# Designing a minibinder against RsfS

The target is the ribosomal silencing factor RsfS from Epsilonproteobacteria.

Target sequence: MGIEKRAKRIKEVIEDKKGENVEIIDTSKGDYFVDRVIVGTSLSDRHTAALLDHLKEKLKPEGEEFLKVQEGEEWIVIDLGDILIHLMTDAYRQKYRIEDFLKELMSGKNE

Starting binder sequence: NSEEEMEKAVENVMKAVRKVKEKTGNEKVDDKTLKKIEKHLKKFYNIVGVETFKDLGLIDPILAPLFDEKELKEIKKLLKKLQ

Modelled complex:
């Protein structure tokens, strides 16, 4: 399954468990360390953990390898090798502006 | 001035990163990767400002794909001492 289809599948799984404002950012233009970043908003610390469990339940049987999972209360980072997933409460998503950082990083590809 | 403040904040992260890379022998982080990390940290600082940049959680978007959990904890520990 190609990376674009895998990213869409991950988005669907997050949305199925009521993750909000799920965005896929194409980071494959050579100035970042993975090829896709997915950011989803959780409603609470408990919901953030539930999203992680749901992703493991749905994606591991489909062949995804969870190489690294970094668990905080309001922010979980999941490394699938070529895809990085951020699960964050709205407060953390607004504070750290990860999408803005990644989009600005990608806009400077013409160095 | 604000450029000097950014340079110092980014250099503190780079000192911690280099020390942990050297201690663990992390081969994923070569000199070219170190330059990319520094470039990305400067961009991140300019977006979020000094207070949010110094929050240890912010290095995860840049460092998480490059360092394991033990290394990330050590980087954060060293950075607290430098700040």
């Amino acid at each position: 399954m190609g990376i674009e289809k895998r990213a869409k599948r991950i988005k669907e799984v997050i949305e199925d468990k009521k993750g909000e404002n799920v965005e896929i950012i194409d980071t494959s233009k050579g100035d970042y360390f993975v090829d896709r970043v997915i950011v989803g908003t959780s409603l609470s610390d408990r919901h953030t953990a539930a999203l992680l469990d749901h992703l493991k339940e749905k994606l591991k049987p489909e062949g995804e390898e969870f190489l690294k999972v970094q668990e905080g209360e309001e922010w979980i980072v999941i490394d699938l090798g070529d895809i990085l997933i951020h699960l964050m409460t709205d407060a953390y998503r607004q504070k750290y502006r990860i999408e803005d950082f990644l989009k600005e990083l990608m806009s400077g590809k013409n160095e | 001035n604000s450029e000097e403040e950014m340079e110092k904040a980014v250099e503190n992260v780079m000192k911690a990163v280099r020390k942990v890379k050297e201690k663990t022998g992390n081969e994923k982080v070569d000199d070219k990767t170190l330059k990319k990390i520094e470039k990305h940290l400067k961009k991140f600082y300019n977006i979020v400002g000094v207070e949010t940049f110094k929050d240890l959680g912010l290095i995860d978007p840049i460092l998480a794909p490059l360092f394991d959990e033990k290394e990330l904890k050590e980087i954060k520990k060293l950075l607290k001492k430098l700040q």

Every structure and outcome here is a computed prediction, and none rests on a binding measurement.

## Around the target's Arg97, Gln70 and Phe33

What does p.Ile47Ser do to the starting binder? Ile47, in its helix 2, packs against the target's Arg97, Asp100, Phe101 and Glu104, and its backbone hydrogen-bonds to Arg97.

The modelled interaction gets weaker. Serine loses the hydrogen bond and only grazes the target, probably because it is too small and polar to cover this patch. The starting design remains the parent, the best so far and the one that receives each new mutation.

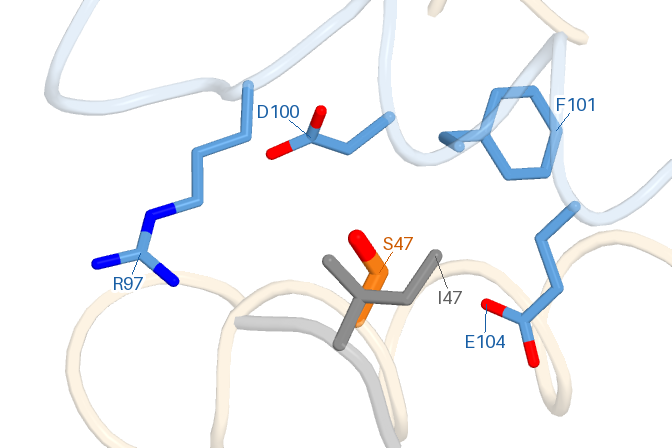
The p.Ile47Ser mutation beside the target's Arg97, Asp100, Phe101 and Glu104, with the old side chain gray, the new one orange and target residues blue. Throughout, dashed lines are the polar contacts of just the one model drawn; the discussion ignores those that don't recur across predictions.

How does p.Asp60Asn fare? The binder's Asp60, in helix 4, just brushes the target's Gln70.

This mutation is predicted to boost binding, and the design becomes the parent. Asn60 makes no lasting contact itself, but the binder's Pro65 gains a backbone hydrogen bond to the target's Lys68, and the binder's Lys43 reaches the target's Asn110. An uncharged residue may be easier to hold near the interface, where a carboxylate would give up water without finding a partner.

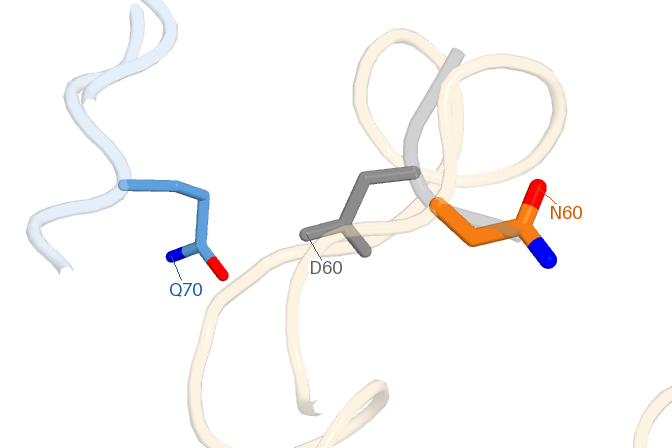
The p.Asp60Asn mutation near the target's Gln70.

What happens with p.Ile37Leu/p.Leu66Met? The binder's Ile37, in helix 2, grazes the target's Phe33, while its Leu66, in helix 4, rests on that ring.

The design is less likely to bind, by the model, and is dropped. Met66 still covers Phe33, Leu37 has no stable target contact, and the binder's Phe44 leaves the target's Tyr96. Both swaps preserve hydrophobic character, so shape may matter, though neither can be singled out.

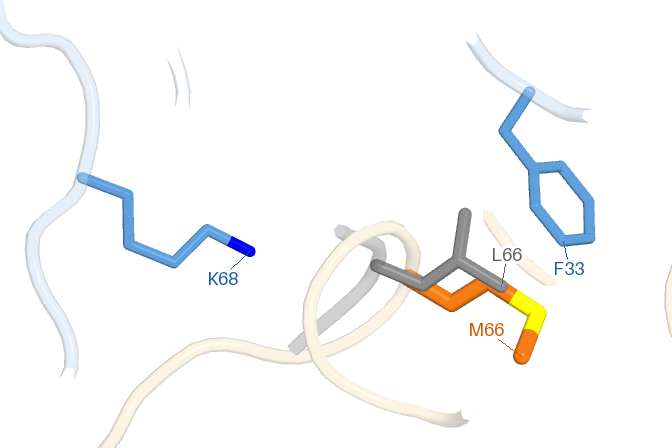
The p.Leu66Met mutation with the target's Phe33 and Lys68.

And p.Ile37Trp/p.Leu56Ile? Here the binder's Ile37, at the edge of the target's Phe33, changes along with Leu56, a loop residue lying against the target's Tyr96.

The modelled interaction gets much weaker, so the parent stays. Trp37 does pack on Phe33, but Ile56 loses Tyr96, and the binder's Ile59 comes off the target's Gln70 and Trp75. The bulky indole or the newly branched loop residue may disturb how the binder's helices sit.

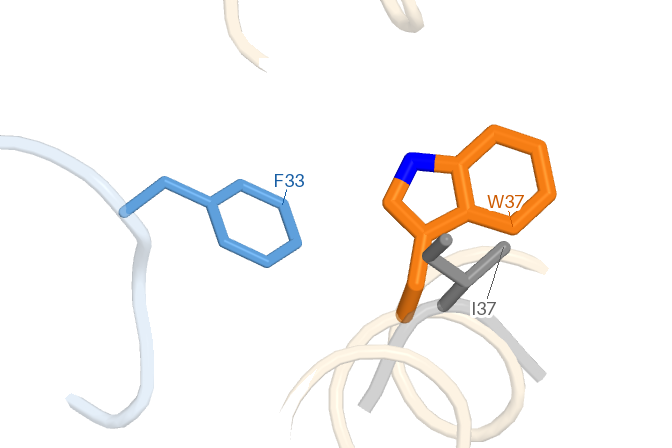
The p.Ile37Trp mutation beside the target's Phe33.

## Binder helix 4 and its neighbours

What follows from p.Pro61Phe/p.Ile62Lys? The binder's Pro61 touches the target's Trp75 and Ile98 and makes a backbone hydrogen bond to Tyr32. The binder's Ile62 leans on the target's Phe101.

The pair is predicted to diminish binding and is not kept. Phe61 lies against the target's Gln70, Trp75 and Val77, without the Tyr32 bond, while Lys62 still meets Phe101. A charge beside that hydrophobic ring could be costly, but the two mutations cannot be separated here.

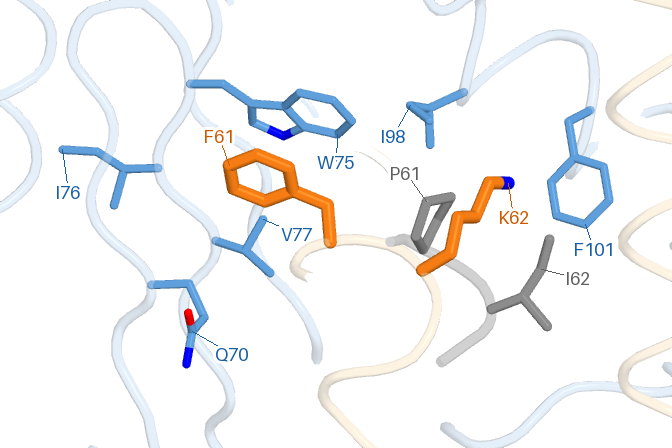
The p.Pro61Phe/p.Ile62Lys mutations with the target's Gln70, Trp75, Val77, Ile98 and Phe101, the old binder laid onto the new pose.

What is the effect of p.Pro65Gln? The binder's Pro65 sits against the target's Phe33 and Leu84, with a backbone hydrogen bond to Lys68.

The result is expected to be a weaker binder and is set aside. Gln65 keeps those contacts, so they do not explain the loss, although the binder's Lys43 leaves the target's Asn110. Proline's rigid, nonpolar ring may suit this spot better than a flexible amide.

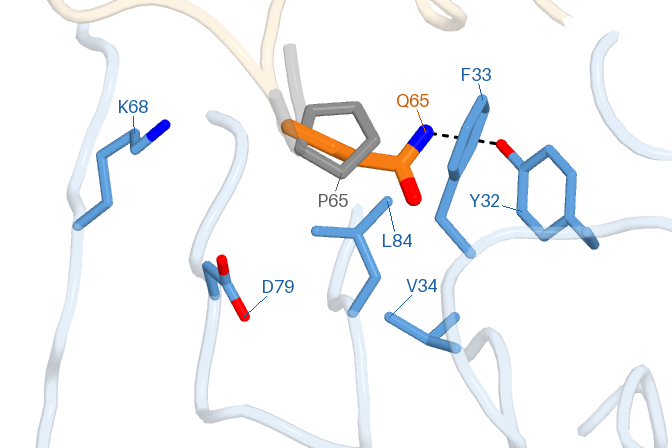
The p.Pro65Gln mutation with the target's Phe33, Lys68 and Leu84.

How does the parent take p.Ile47Phe/p.Ile59Met? The binder's Ile47 covers the target's Arg97, Asp100, Phe101 and Glu104, and its Ile59 covers Gln70, Trp75 and Val77.

These mutations are predicted to be harmful and are discarded. Both new residues retain the old contacts, and Met59 adds the target's Glu71. However, the binder's His40 loses its packing on the target's Tyr32 and Phe101, and its Phe44 loses Tyr96, suggesting that helix 2 sits less snugly.

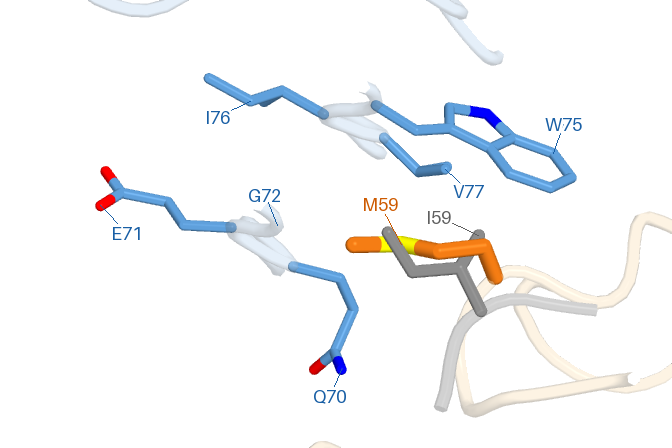
The p.Ile59Met mutation with the target's Gln70, Glu71, Trp75 and Val77.

What about p.Ile47Phe/p.Ile62Leu? Both of these binder isoleucines touch the target's Phe101, and Ile47 also makes the backbone hydrogen bond to Arg97.

By the model, this design is far less likely to bind, and the parent stands. Phe47 keeps its packing but loses the hydrogen bond, and Leu62 only skims the target's Phe33 and Phe101. The binder's His40 and Phe44 again lose aromatic partners. That recurrence hints that a ring at 47 props helix 2 away, though Phe47 is never tested alone.

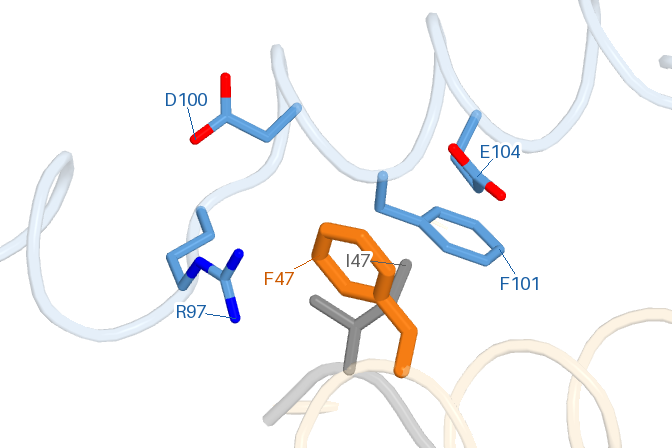
The p.Ile47Phe mutation with the target's Arg97, Asp100, Phe101 and Glu104.

Where does p.Lys28Arg/p.Leu58Ile lead? The binder's Lys28, in a loop, lies near the like-charged Lys68 of the target, and its Leu58 lightly touches the target's Gln70.

The modelled interaction stays about the same, and the parent is retained. Arg28 leaves a positive charge near Lys68, and Ile58 grazes the target's Tyr96 instead. Conservative swaps at the rim probably alter too little to matter.

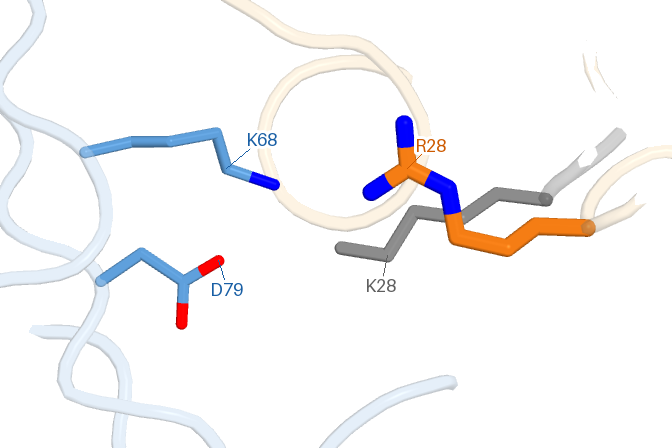
The p.Lys28Arg mutation near the target's Lys68 and Asp79.

## The target's Asp31 loop and Tyr96 helix

What does p.Lys36Tyr bring? The binder's Lys36, in helix 2, packs against the target's Asp31 and Phe33 and forms a salt bridge with Asp31.

It is predicted to diminish binding sharply and is rejected. Tyr36 has no salt bridge and hardly reaches either residue. The site seems to suit a long, flexible chain that can lie along Phe33 toward Asp31, which a stiff ring cannot imitate.

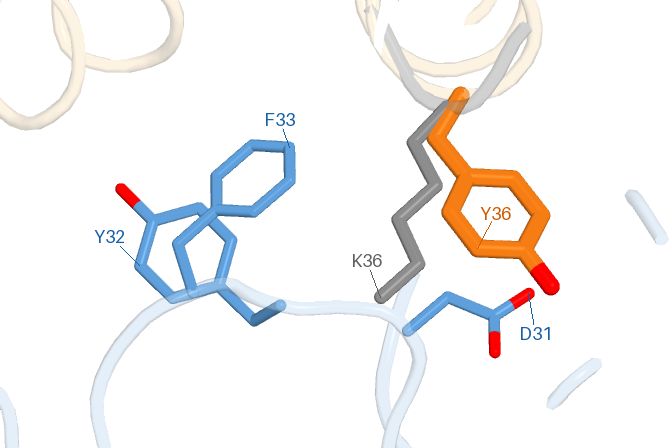
The p.Lys36Tyr mutation with the target's Asp31, Tyr32 and Phe33.

How does p.Thr52Ser/p.Ile62Phe turn out? The binder's Thr52, in helix 3, rests on the target's Lys95 and Tyr96, and its Ile62 on Phe101.

This design is expected to be a much weaker binder and goes no further. Ser52 and Phe62 keep the same partners, so the contacts say little about so large a drop. Losing threonine's methyl group, crowding position 62 with a ring, or both could be responsible.

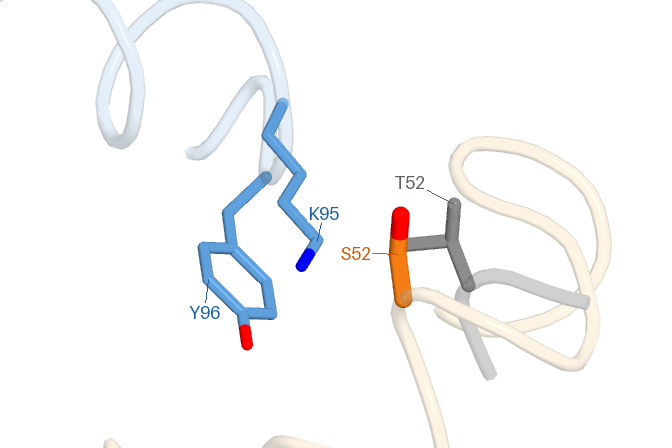
The p.Thr52Ser mutation with the target's Lys95 and Tyr96.

What comes of p.Phe44Tyr/p.Ile62Leu? The binder's Phe44, in helix 2, touches the target's Tyr96 and Phe101, and its Ile62 shares Phe101.

The combination is predicted to be harmless, with no clear gain, so the parent is unchanged. Both new residues stay on Phe101, and Tyr44 hydrogen-bonds to the backbone of Tyr96. Meanwhile, the binder's Val48 and Ile59 lose packing, which may offset the new bond. Leu62 appears tolerable in this setting, adding to the suspicion of Phe47 in the earlier pairing.

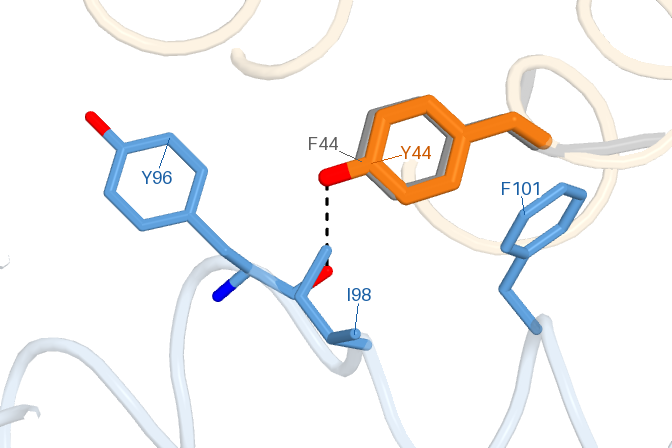
The p.Phe44Tyr mutation with the target's Tyr96, Ile98 and Phe101.

And p.Lys43Ile/p.Phe44Tyr? The binder's Lys43 stretches across the target's Phe101, Leu105 and Asn110, beside Phe44 with its contacts to Tyr96 and Phe101.

The modelled interaction gets stronger, and both mutations pass into the new parent. Ile43 packs on the target's Phe101 and Glu104, and Tyr44 again bonds to the Tyr96 backbone. The binder's Asp55 also gains a hydrogen bond to Tyr96. Isoleucine plausibly covers Phe101 without bringing a charge along, but its share of the benefit is not isolated.

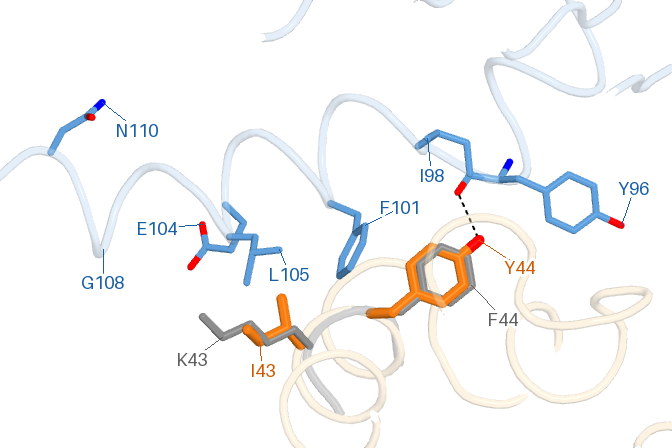
The p.Lys43Ile/p.Phe44Tyr mutations with the target's Tyr96, Phe101, Glu104, Leu105 and Asn110.

## Across binder helices 2, 3 and 4

What does p.Lys36Met/p.Asn60Tyr do? In this parent, the binder's Lys36 lies along the target's Asp31 and Phe33, and its Asn60 brushes Trp75.

The design is about as likely to bind, by the model, and is not adopted. Met36 preserves the lysine's packing, and Tyr60 reaches the target's Val77. Unless opposing effects cancel, this suggests that a flexible chain at 36 can serve without a charge, and that 60 accepts another neutral residue.

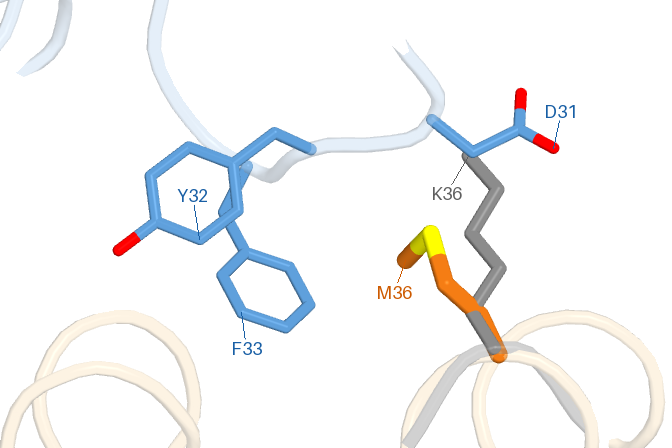
The p.Lys36Met mutation with the target's Asp31, Tyr32 and Phe33.

How does p.His40Val/p.Ile62Lys compare? The binder's His40 nestles among the target's Tyr32, Phe33, Phe101 and Leu105, while its Ile62 meets Phe101.

The pair is predicted to be harmful, leaving the parent in place. Val40 no longer reaches Tyr32, and although Lys62 stays on Phe101, the binder's Ile47 slips off the target's Asp100 and Phe101. Valine may underfill the aromatic cluster, and lysine again puts a charge beside it. Either could account for the loss.

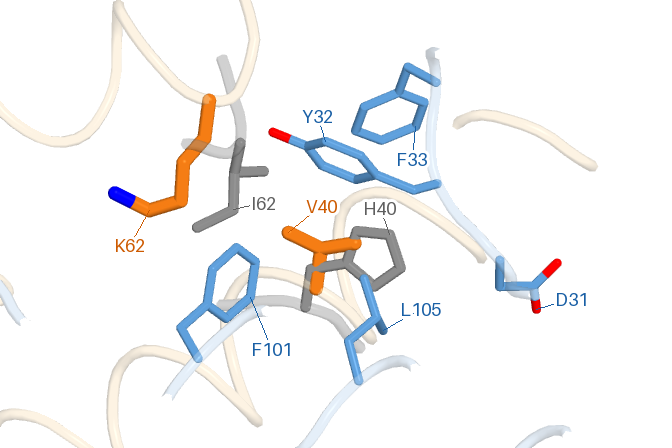
The p.His40Val/p.Ile62Lys mutations with the target's Tyr32, Phe33, Phe101 and Leu105.

What happens with p.Tyr44Met/p.Ala64Ser? The binder's Tyr44 packs on the target's Phe101 and bonds to the Tyr96 backbone. The backbone of the binder's Ala64 bonds to the target's Lys68.

Predicted binding hardly changes, and the parent carries on. Ser64 keeps the backbone bond, which needs no particular side chain. Met44 holds Phe101 but gives up the hydrogen bond, while the binder's Val48 regains Tyr96. The tyrosine hydroxyl therefore looks dispensable, at least in this combination.

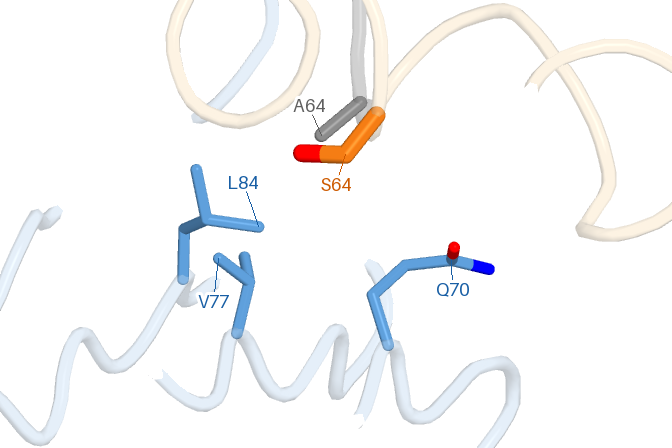
The p.Ala64Ser mutation with the target's Gln70, Val77 and Leu84.

What is the outcome of p.Lys36Arg/p.Pro61Phe? The binder's Lys36 packs against the target's Asp31 and Phe33. The binder's Pro61 touches the target's Ile98 and Phe101, with a backbone hydrogen bond to Tyr32.

Together they are predicted to be helpful, and this design becomes the parent. Arg36 forms a salt bridge with Asp31, hydrogen-bonds to the Tyr32 backbone and still lies on Phe33. Phe61 keeps proline's contacts and adds the target's Trp75. Arginine's forked tip and the larger ring may both contribute. The earlier setback with Phe61 could reflect its partner Lys62 or its different parent.

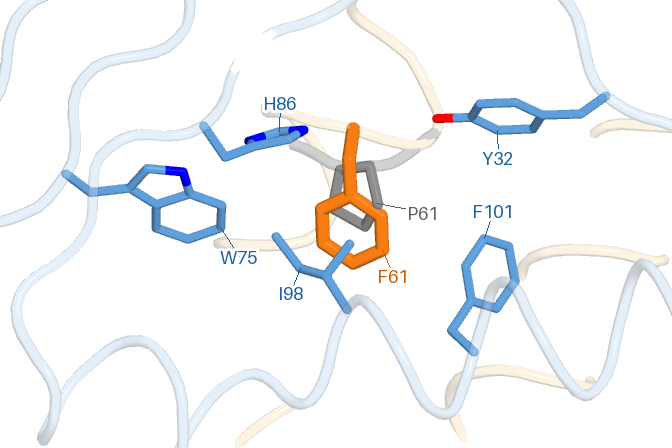
The p.Pro61Phe mutation with the target's Tyr32, Trp75, Ile98 and Phe101.

What does p.Thr52Gln change? The binder's Thr52 still sits against the target's Lys95 and Tyr96.

The modelled interaction gets far weaker, and the mutation is dropped. Gln52 touches only Lys95. The binder's Val48 and Ile62 lose packing, and its Asn60 loses a hydrogen bond to the target's Gln70. Threonine's compact, branched shape probably fits against Tyr96 in a way that neither longer glutamine nor smaller serine reproduces.

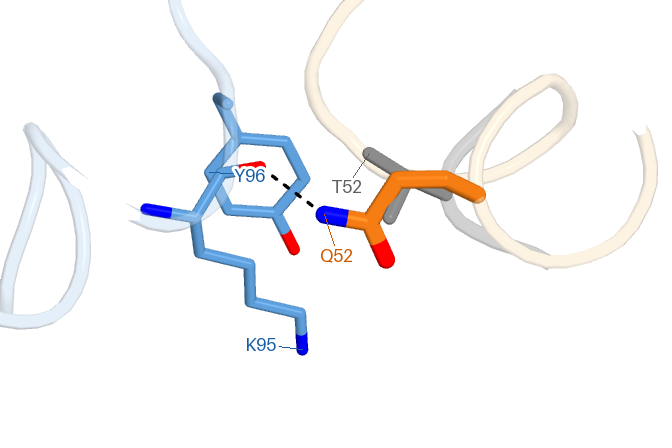
The p.Thr52Gln mutation with the target's Lys95 and Tyr96.

## What RsfS wants from a binder

The best design carries p.Lys36Arg/p.Lys43Ile/p.Phe44Tyr/p.Asp60Asn/p.Pro61Phe. It is expected to be a much stronger binder than the starting design, and its interface is predicted with confidence.

Final binder sequence: NSEEEMEKAVENVMKAVRKVKEKTGNEKVDDKTLKRIEKHLKIYYNIVGVETFKDLGLINFILAPLFDEKELKEIKKLLKKLQ

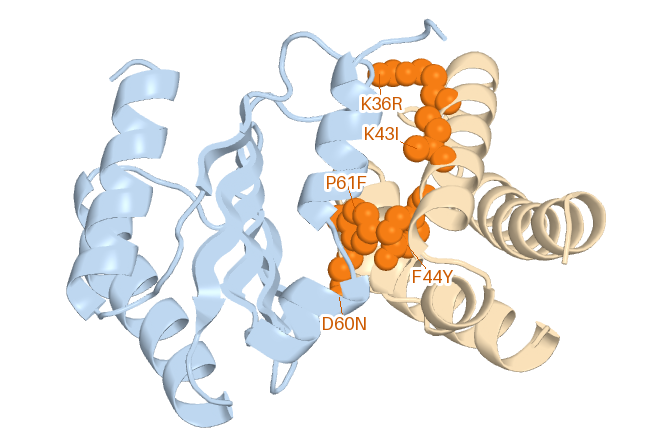
The whole final complex, with the target pale blue, the binder pale orange and side chains that differ from the start as orange spheres.

The predictions favor close, largely hydrophobic cover of the target's Phe101, supplied by the binder's His40, Ile43, Tyr44, Ile47, Phe61 and Ile62. Isoleucine is the preferred residue among those tried at 47, while methionine at 44 and leucine at 62 appear tolerable. Phe61 also reaches the target's Trp75 and Ile98, and the binder's Pro65 and Leu66 cover Phe33.

Around this core, they favor a long, flexible residue at binder position 36, with arginine able to pair with the target's Asp31. They also favor threonine at 52 and an uncharged residue at 60. The binder's Asp55 engages the target's Lys95 and Tyr96, and backbone groups at binder positions 64 and 67 hold Lys68, though these bonds are never put to a direct test.

The clearest things to avoid, by the model, are tyrosine at binder position 36, serine at 47, aspartate at 60 and glutamine at 52 or 65. Rings at 37, 47 or 62, lysine at 62, valine at 40 and serine at 52 also warrant caution, although each appears only alongside another mutation.